# Side-chain replacements in a minibinder against shikimate kinase

The target was shikimate kinase from *Alkalibacillus*, an enzyme of the pathway to aromatic amino acids. The site spanned several helices and their neighboring loops, and the binder was a helical minibinder of 77 residues.

Target sequence, possibly one domain of the protein: MTSIALIGYMGSGKSTIGCQLASQNHRKFIDLDNEITKFEGREIATIFAQEGEEYFRQVEEKMLNHFCEDNVIVATGGGIVMNQNSRDVLKNCFQTIWLEVSYSVVEERLQLDDTRPLWKQSKEQRQALFERRQGLYEECADIRVSVNERSPKEIATEIERSISFI

Starting binder sequence: SPERELRSAIAALAEYLDEGDGGYSSEDLRELARRLARADREDVREIVEEFFRERVPEPLSEEVLEAFVARINKILQ

Here is the predicted structure of the unmutated complex.
């Protein structure tokens, strides 16, 4: 049975909404980054530092593909769409749901959250990079769901409704 | 080139830590890469720590820092 993949920018709630959706549908929840960490025996930042992005994206693609027919709900890393092969897996092997968050919500969160780097780039550059990533999510998605100003339960219920139509 | 490889390695780690916000400017990355390309191997660790300390709220973990410094030094060989 086809697995469900959740894609979206940081702060879209992929793990929280994924857990909620899995509970409501009696499916297993998979956090893909956690599975990669288990498989590699090292943290993802360490993988990037040691091996680089190309290696990480290959591992990420293989791990994603492993789950495509397992009838599970997979929360993905926000950068998974950067790799063409992973985009192909999402489009061909998953029912892919884009959890869409607005740039204003992301920008507000970054200003209120000291755990993230603050850049002195122009607003235009930051927004252009965000929009490029959003275009890749749109390419991969079967269903687009806005997460702005909504509870995880409301969002999971909308996803359920959309999936049962198919 | 070593400079291009350095820029690519820095960009990958920086983009992961920022999770796609695009938080590091292209000029910041080019400047760091130029500085590392000219640096003595013994200075690489401090240069990397300084760059991220100024731009992230938490220091890089020792594991990540050591791994990244080792990779930078390998590129510089």
């Amino acid at each position: 049975m086809t697995s469900i993949a959740l894609i979206g920018y940081m702060g879209s709630g992929k793990s929280t909404i994924g857990c909620q959706l899995a509970s409501q549908n009696h499916r297993k929840f998979i956090d893909l980054d956690n599975e990669i960490t288990k498989f590699e025996g090292r943290e993802i930042a360490t993988i990037f530092a040691q091996e680089g992005e190309e290696y990480f994206r290959q591992v990420e693609e293989k791990m994603l593909n492993h789950f495509c027919e397992d009838n599970v709900i997979v929360a993905t890393g926000g950068g998974i769409v950067m790799n063409q092969n992973s985009r192909d897996v999402l489009k061909n092997c998953f029912q892919t749901i884009w959890l869409e968050v607005s740039y204003s919500v992301v920008e507000e969160r970054l200003q209120l959250d000291d755990t993230r780097p603050l850049w002195k780039q122009s607003k235009e550059q930051r927004q252009a990079l965000f929009e490029r990533r959003q275009g890749l999510y749109e390419e991969c998605a079967d269903i687009r769901v806005s997460v702005n100003e909504r509870s995880p339960k409301e969002i999971a219920t909308e996803i359920e409704r959309s999936i049962s139509f198919i | 080139s070593p400079e291009r490889e350095l820029r690519s390695a820095i960009a990958a780690l920086a983009e992961y830590l920022d999770e796609g916000d695009g938080g590091y400017s292209s000029e910041d990355l080019r400047e760091l890469a130029r500085r590392l390309a000219r640096a003595d191997r013994e200075d690489v660790r401090e240069i990397v720590e300084e760059f991220f300390r100024e731009r992230v709220p938490e220091p890089l973990s020792e594991e990540v820092l050591e791994a990244f410094v080792a990779r930078i030094n390998k590129i510089l060989q």

All structures were modeled, so every effect on binding is a prediction rather than a measurement. Each step was made on the best design so far and compared with it. Residues belong to the binder unless marked as the target's.

## 1. Glu19→Lys + Ala67→Arg

Glu19→Lys + Ala67→Arg was predicted to be damaging. Loop residue Glu19 had rested against target Met10, and Ala67, in helix 4, against target Gln50. The variant could not be placed reliably on the target. Either the charge reversal or the added bulk may have been responsible, and the starting design was kept.

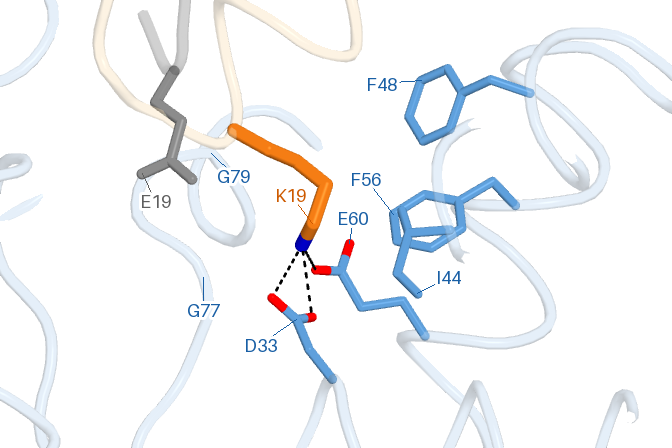
Glu19→Lys with target Asp33, Phe48 and Glu60, showing the old side chain in gray, the new one in orange and target residues in blue. In every panel, a dashed line is a polar contact in that particular model; the text follows the consensus of the predictions, so the two can differ.

## 2. Arg55→Pro + Ala67→Gly + Arg71→Thr

By the model, Arg55→Pro + Ala67→Gly + Arg71→Thr made binding less likely. Arg55, in helix 3, had only grazed target Leu118, while Ala67 met target Gln50 and Arg71 hydrogen-bonded to the backbone of target Phe48. No dependable binding mode emerged, and the replacements were dropped. Proline and glycine may have destabilized their helices, and threonine lacks arginine's reach.

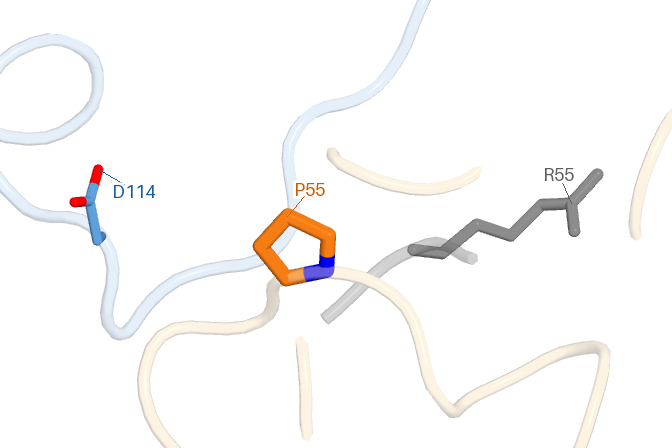
Arg55→Pro with target Asp114, the variant overlaid on the earlier design's pose.

## 3. Ala12→Phe + Glu15→Asp + Glu63→Met

The combination Ala12→Phe + Glu15→Asp + Glu63→Met was predicted to be damaging and was discarded. In helix 1, Ala12 had lain against target Phe48 and Glu53, and Glu15 had formed a salt bridge with target Arg133 despite the nearby negative charge of target Glu53. Glu63, in helix 4, had hydrogen-bonded to target Thr46. The new arrangement was uncertain, leaving crowding and lost polar contacts as possible causes.

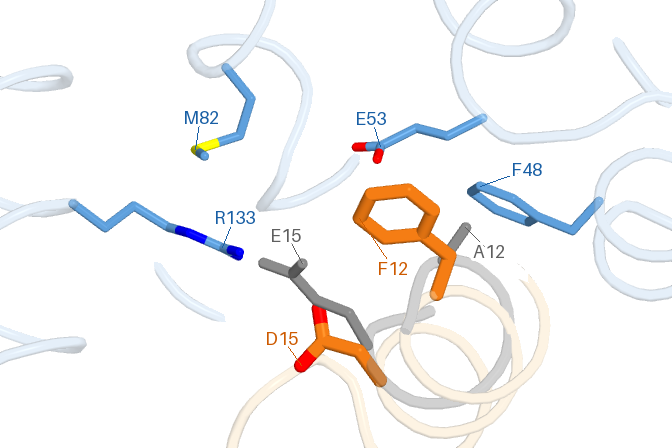
Ala12→Phe + Glu15→Asp with target Phe48, Glu53 and Arg133.

## 4. Val64→Trp + Phe68→Ile

With Val64→Trp + Phe68→Ile, the design was less likely to bind, by the model. These helix 4 residues had contacted target Ala45 and Ala49, respectively. The variant found no convincing fit and was set aside. Target alanines allow helices to approach closely, so tryptophan may have been too large, though its effect was not isolated.

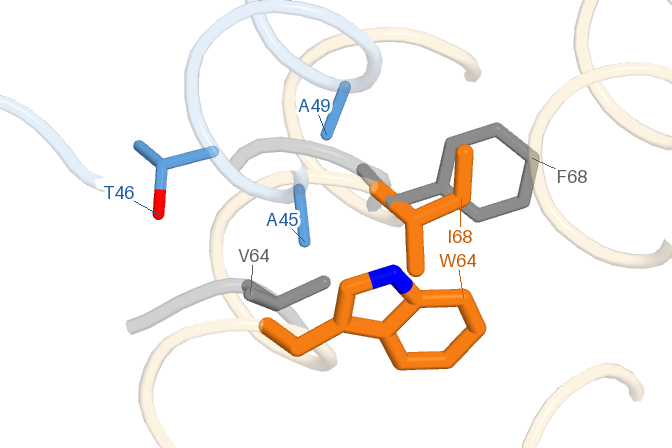
Val64→Trp + Phe68→Ile with target Ala45, Thr46 and Ala49.

## 5. Tyr24→Leu + Glu63→Asn

The model predicted Tyr24→Leu + Glu63→Asn to be damaging, so the starting design stood. Loop residue Tyr24 had leaned on target Trp119, and Glu63 had bonded to target Thr46. Losing an aromatic partner or a charged hydrogen-bond acceptor could have mattered, but the variant's position was too uncertain to tell.

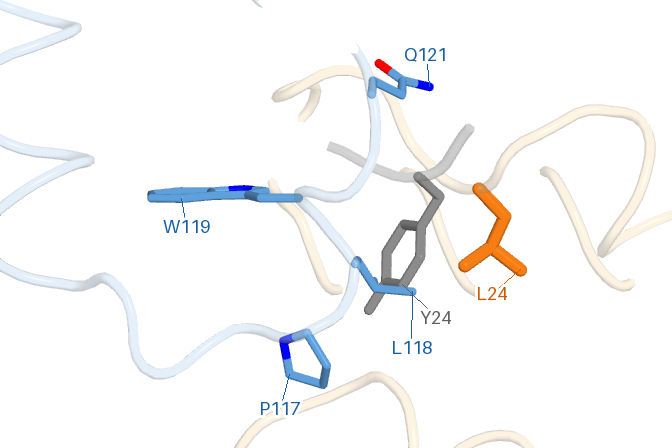
Tyr24→Leu with target Leu118, Trp119 and Gln121.

## 6. Asp21→Leu + Pro57→Ser + Glu63→Asp

Asp21→Leu + Pro57→Ser + Glu63→Asp was predicted to be advantageous and became the best design so far. Loop residue Asp21 had hydrogen-bonded to target Tyr9, whereas Leu21 nestled among target Tyr9, Val106, Leu110, Leu129 and Phe130. Leucine can cover such a hydrophobic patch without the cost of burying a charge, making it a plausible but unproven source of the gain.

Position 57 exchanged target Thr115 and Arg116 for target Gln111, and the shorter Asp63 lost its hold on target Thr46. The unchanged Glu19 gained packing with target Tyr9, a hydrogen bond to the backbone of target Met10 and a salt bridge with target Arg133.

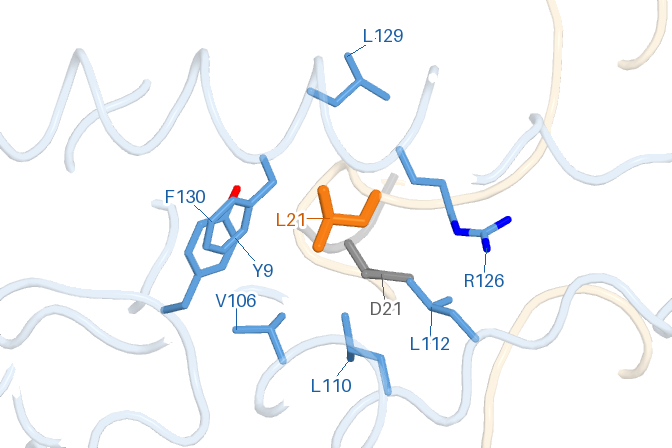
Asp21→Leu with target Tyr9, Val106, Leu110, Leu129 and Phe130.

## 7. Glu19→Gly + Ser57→Ile

Glu19→Gly + Ser57→Ile was predicted to be tolerated, with essentially no change, and was not adopted. Glycine gave up the packing and polar bonds of Glu19, merely brushing target Tyr9, Met10, Leu110 and Arg133. Ile57 met target Leu110 in place of target Gln111, while Leu21 lost target Leu129 and Val56 lost a backbone hydrogen bond to target Arg116. The contacts of Glu19 thus appeared dispensable, unless isoleucine compensated for them.

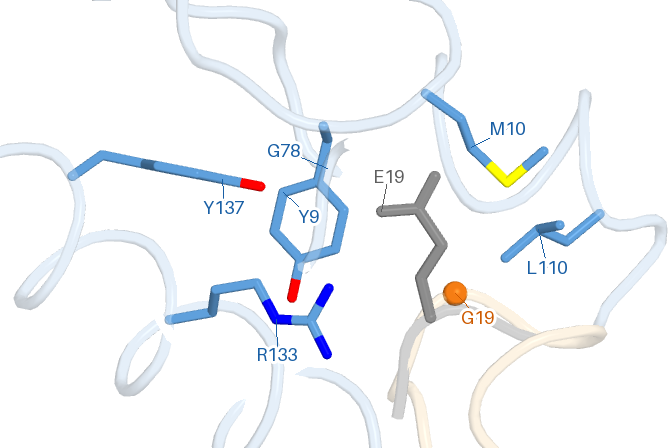
Glu19→Gly with target Tyr9, Met10 and Arg133.

## 8. Leu17→Pro + Glu19→Asp + Glu54→Tyr

After Leu17→Pro + Glu19→Asp + Glu54→Tyr, binding was far less likely, by the model. Leu17 had been at the fringe of target Leu110, Glu19 had bonded to target Met10 and Arg133, and Glu54 had touched target Pro117. The variant lacked a well-defined complex and was dropped. Proline, which cannot donate a backbone hydrogen bond, may have distorted helix 1 just ahead of the Leu21 loop.

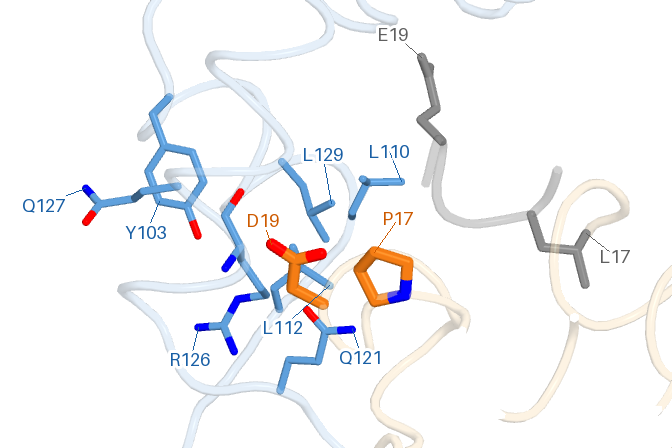
Leu17→Pro + Glu19→Asp, overlaid on the earlier design's pose, with target Leu110, Arg126 and Leu129.

## 9. Ala12→Tyr + Glu19→Ala + Arg55→Glu

Ala12→Tyr + Glu19→Ala + Arg55→Glu was predicted to be severely damaging and was rejected. Ala12 had adjoined target Glu53, and Arg55 had lain against target Trp119; the new contacts could not be assigned. Because losing the Glu19 side chain had been tolerated in step 7, bulk at position 12 or charge reversal at 55 seemed the likelier cause.

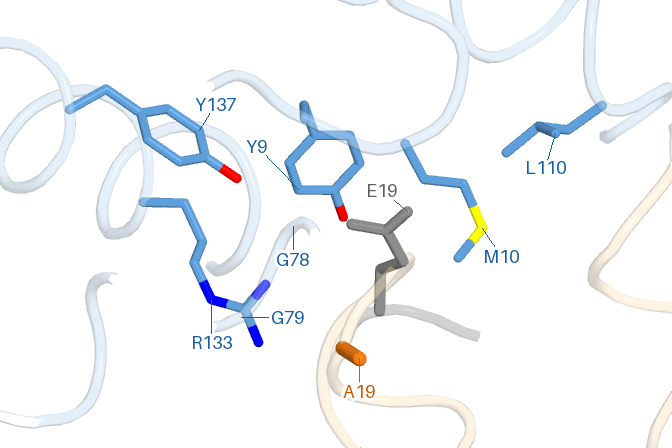
Glu19→Ala with target Tyr9, Met10 and Arg133.

## 10. Glu19→Ile + Phe51→Met

The pair Glu19→Ile + Phe51→Met left the design much less likely to bind, by the model. Phe51, in helix 3, had packed against target Trp119. Methionine removed that aromatic ring, while the branched, nonpolar isoleucine could not pair with target Arg133 and may have constrained the loop. No trustworthy placement resulted, and neither replacement was kept.

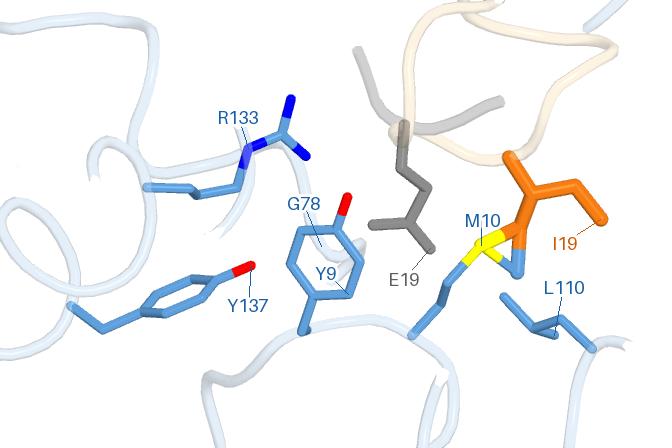
Glu19→Ile with target Tyr9, Met10 and Arg133.

## 11. Arg55→Asn + Phe68→Leu + Ala70→Glu

By the model, Arg55→Asn + Phe68→Leu + Ala70→Glu made binding more likely, and all three were carried forward. Packing by position 55 on target Trp119 and by position 68 on target Ala49 faded to glancing contact, while position 70 had no lasting target contact before or after. Leu13, in helix 1, now reached target Ala45 and Phe48, although Leu21 lost target Leu110 and Ser57 lost target Gln111. Smaller side chains may have let helix 1 settle differently, but the contacts did not clearly explain the gain.

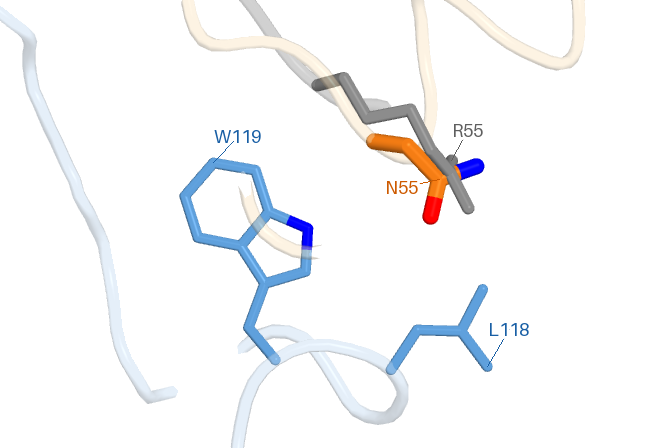
Arg55→Asn with target Leu118 and Trp119.

## 12. Val64→Thr + Leu68→Gly

Val64→Thr + Leu68→Gly was predicted to be highly damaging. Val64 had sat against target Ala45, with Leu68 just reaching target Ala49. The variant had no reliable orientation and was discarded. Threonine added a hydroxyl at a nonpolar contact, and glycine may have loosened helix 4 or its packing within the binder.

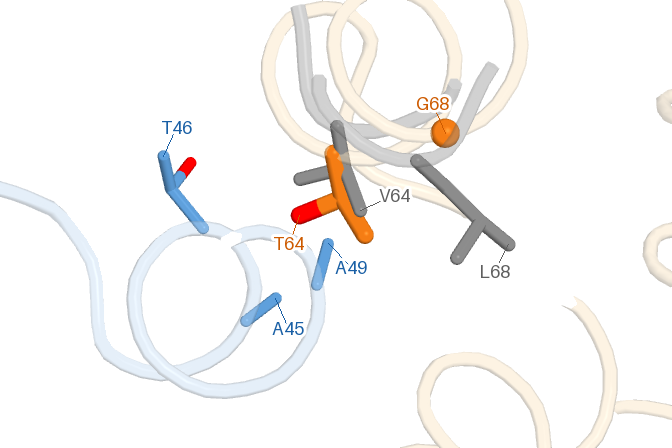
Val64→Thr + Leu68→Gly with target Ala45, Thr46 and Ala49.

## 13. Gly23→Val + Glu58→Lys

The model predicted Gly23→Val + Glu58→Lys to be advantageous, making this the best design so far. Gly23 had only skimmed target Leu118 and Trp119. Val23 packed against target Gln121 and Gln125, and its backbone hydrogen-bonded to the former. Meanwhile, Glu19 lost its packing with target Tyr9 and its hydrogen bonds to target Met10 and Arg133. Valine's added surface and lower flexibility may have helped. Position 58 made no persistent target contact in either form, but an effect of its charge could not be excluded.

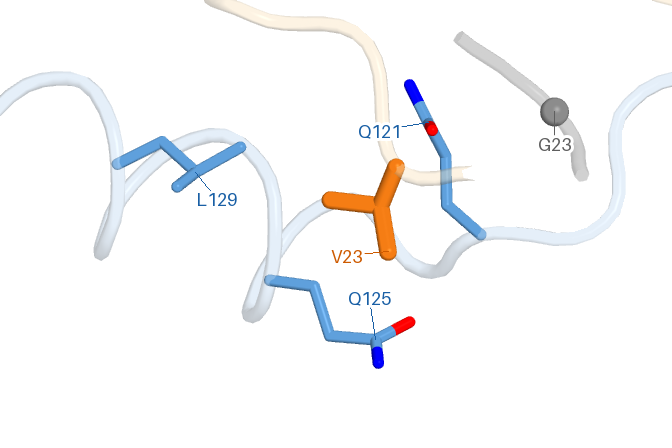
Gly23→Val with target Gln121, Gln125 and Leu129, the old binder overlaid on the new pose.

## 14. Leu13→Phe + Leu21→Ser + Val23→Leu

With Leu13→Phe + Leu21→Ser + Val23→Leu, the design was far less likely to bind, by the model, and was not retained. The binder shifted: position 13 moved from target Ala45 to target Ala49, and position 23 from target Gln121 and Gln125 to target Leu112. Leu21 had covered target Tyr9, Leu110, Leu129 and Phe130, but the small, polar Ser21 scarcely engaged that patch. Ala67 also lost target Gln50. New packing by Ala12 and Glu15 around target Glu53 apparently did not offset these losses.

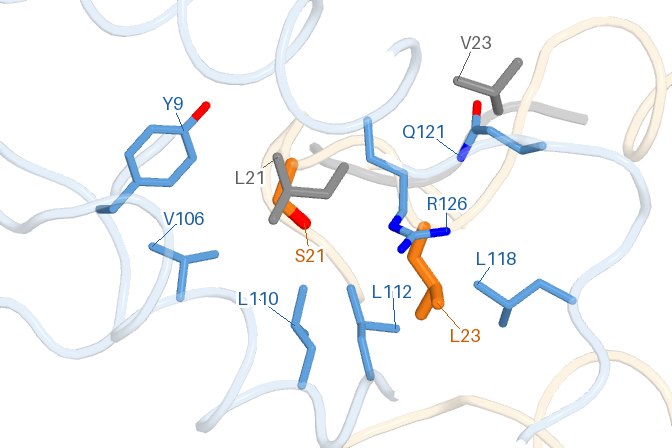
Leu21→Ser + Val23→Leu with target Tyr9, Leu110, Leu112 and Gln121.

## 15. Ala12→Ser + Glu49→Arg

Ala12→Ser + Glu49→Arg was predicted to be damaging and was dropped. Ala12 had only lightly touched target Phe48 and Glu53, whereas Ser12 packed against target Gly52 and Glu53 and hydrogen-bonded to the latter's backbone. Binder position 49 never held a steady target contact. Glu19 and Gly22 gained contacts, but Leu21 lost target Leu129 and Val23 lost target Gln125. That loop packing may have been worth more than the added hydrogen bonds.

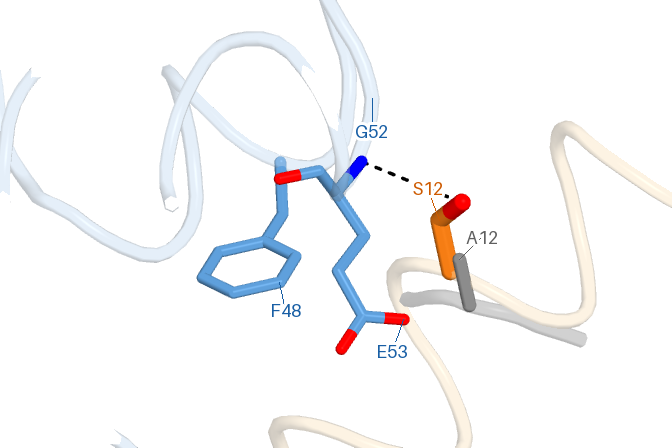
Ala12→Ser with target Phe48, Gly52 and Glu53.

## 16. Ala12→Trp + Val56→Trp

Introducing Ala12→Trp + Val56→Trp made binding much less likely, by the model. Ala12 had been close to target Phe48 and Glu53, while loop residue Val56 had no stable target partner. The complex was poorly defined, and the variant was set aside. Tryptophan may have crowded the interface or disturbed the binder's fold.

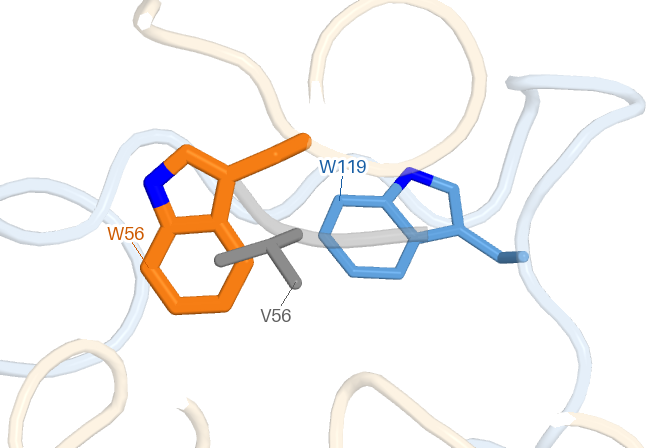
Val56→Trp with target Trp119.

## 17. Leu13→Asp + Leu21→Arg + Leu68→Phe

The set Leu13→Asp + Leu21→Arg + Leu68→Phe was predicted to be severely damaging and was rejected. Leu13 had contacted target Ala45, and Leu21 the hydrophobic patch around target Tyr9. No credible fit remained, probably because charges are costly to bury against nonpolar surfaces. Phe68, near target Ala49, had been accommodated in earlier designs and seemed a less likely cause.

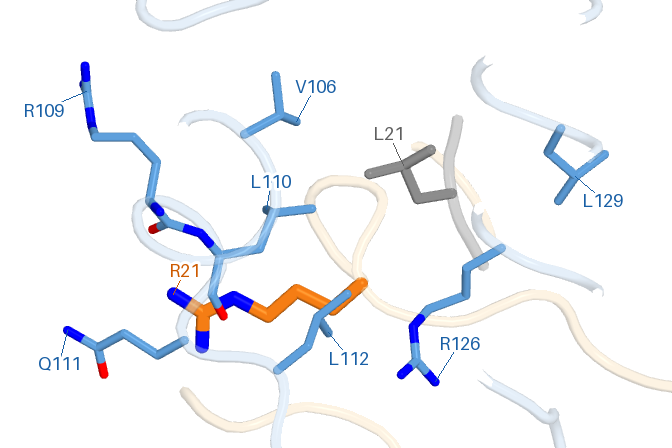
Leu21→Arg, overlaid on the earlier design's pose, with target Val106, Leu110, Arg126 and Leu129.

## 18. Tyr16→Leu + Gly20→Asn + Ala67→Arg

Tyr16→Leu + Gly20→Asn + Ala67→Arg gave a design far less likely to bind, by the model, and it was not kept. Tyr16, in helix 1, had spanned target Ile44, Ala45 and Phe48, Gly20 had brushed target Leu129 and Arg133, and Ala67 had met target Gln50. The variant's placement was unresolved. Leucine may not have matched the broad tyrosine ring, and Arg67 may have been too bulky, as suspected in step 1.

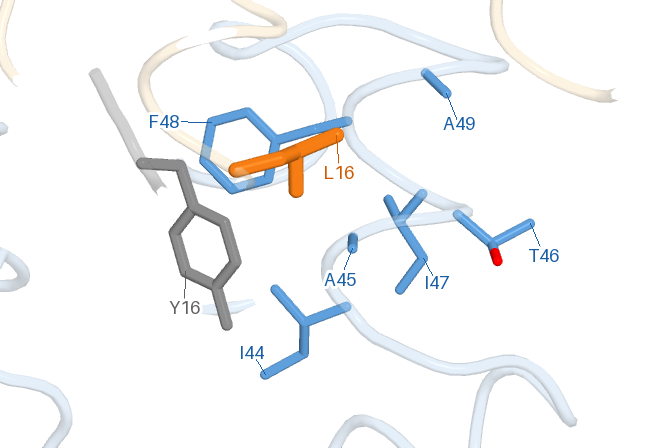
Tyr16→Leu, overlaid on the earlier design's pose, with target Ile44, Ala45 and Phe48.

## The final design and what the predictions favored

The design from step 13 was the best overall. By the model, it was far more likely to bind than the start, and its interface was confidently predicted. It carried Asp21→Leu + Gly23→Val + Arg55→Asn + Pro57→Ser + Glu58→Lys + Glu63→Asp + Phe68→Leu + Ala70→Glu.

Final binder sequence: SPERELRSAIAALAEYLDEGLGVYSSEDLRELARRLARADREDVREIVEEFFRENVSKPLSEDVLEALVERINKILQ

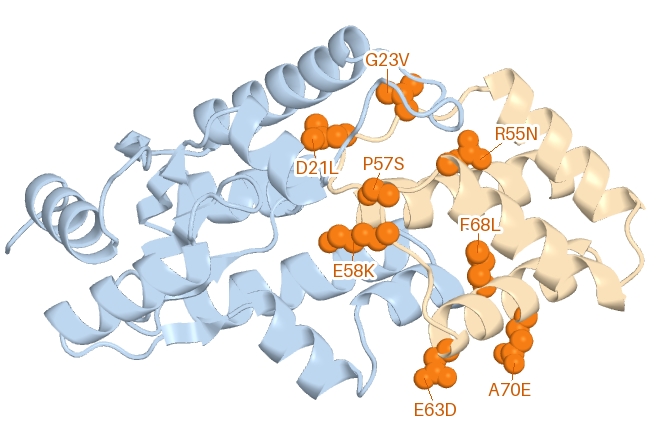
The final complex, with the target in pale blue, the binder in pale orange and side chains that differ from the start as orange spheres.

The predictions favored a binder that engaged two regions, mainly through packing. In one, a loop placed hydrophobic Leu21 against target Tyr9, Leu110, Leu129 and Phe130, and compact Val23 against target Gln121 and Gln125. In the other, helices 1 and 4 covered the target helix from Ile44 to Gln50, using aromatic Tyr16, aliphatic Leu13 and Val64, small Ala67, and the long Arg71, which hydrogen-bonded to the backbone of target Phe48. The polar contacts of Glu19 and Glu63 appeared less important.

Because replacements always came in groups, preferences at single positions remained inferences. The predictions disfavored designs with polar or charged residues at position 21, aspartate or phenylalanine at 13, departures from alanine at 12 or 67, bulky or polar residues at 64, or proline or glycine introduced into helices. They favored close-fitting nonpolar side chains on the target's nonpolar patches, even at the expense of some hydrogen bonds.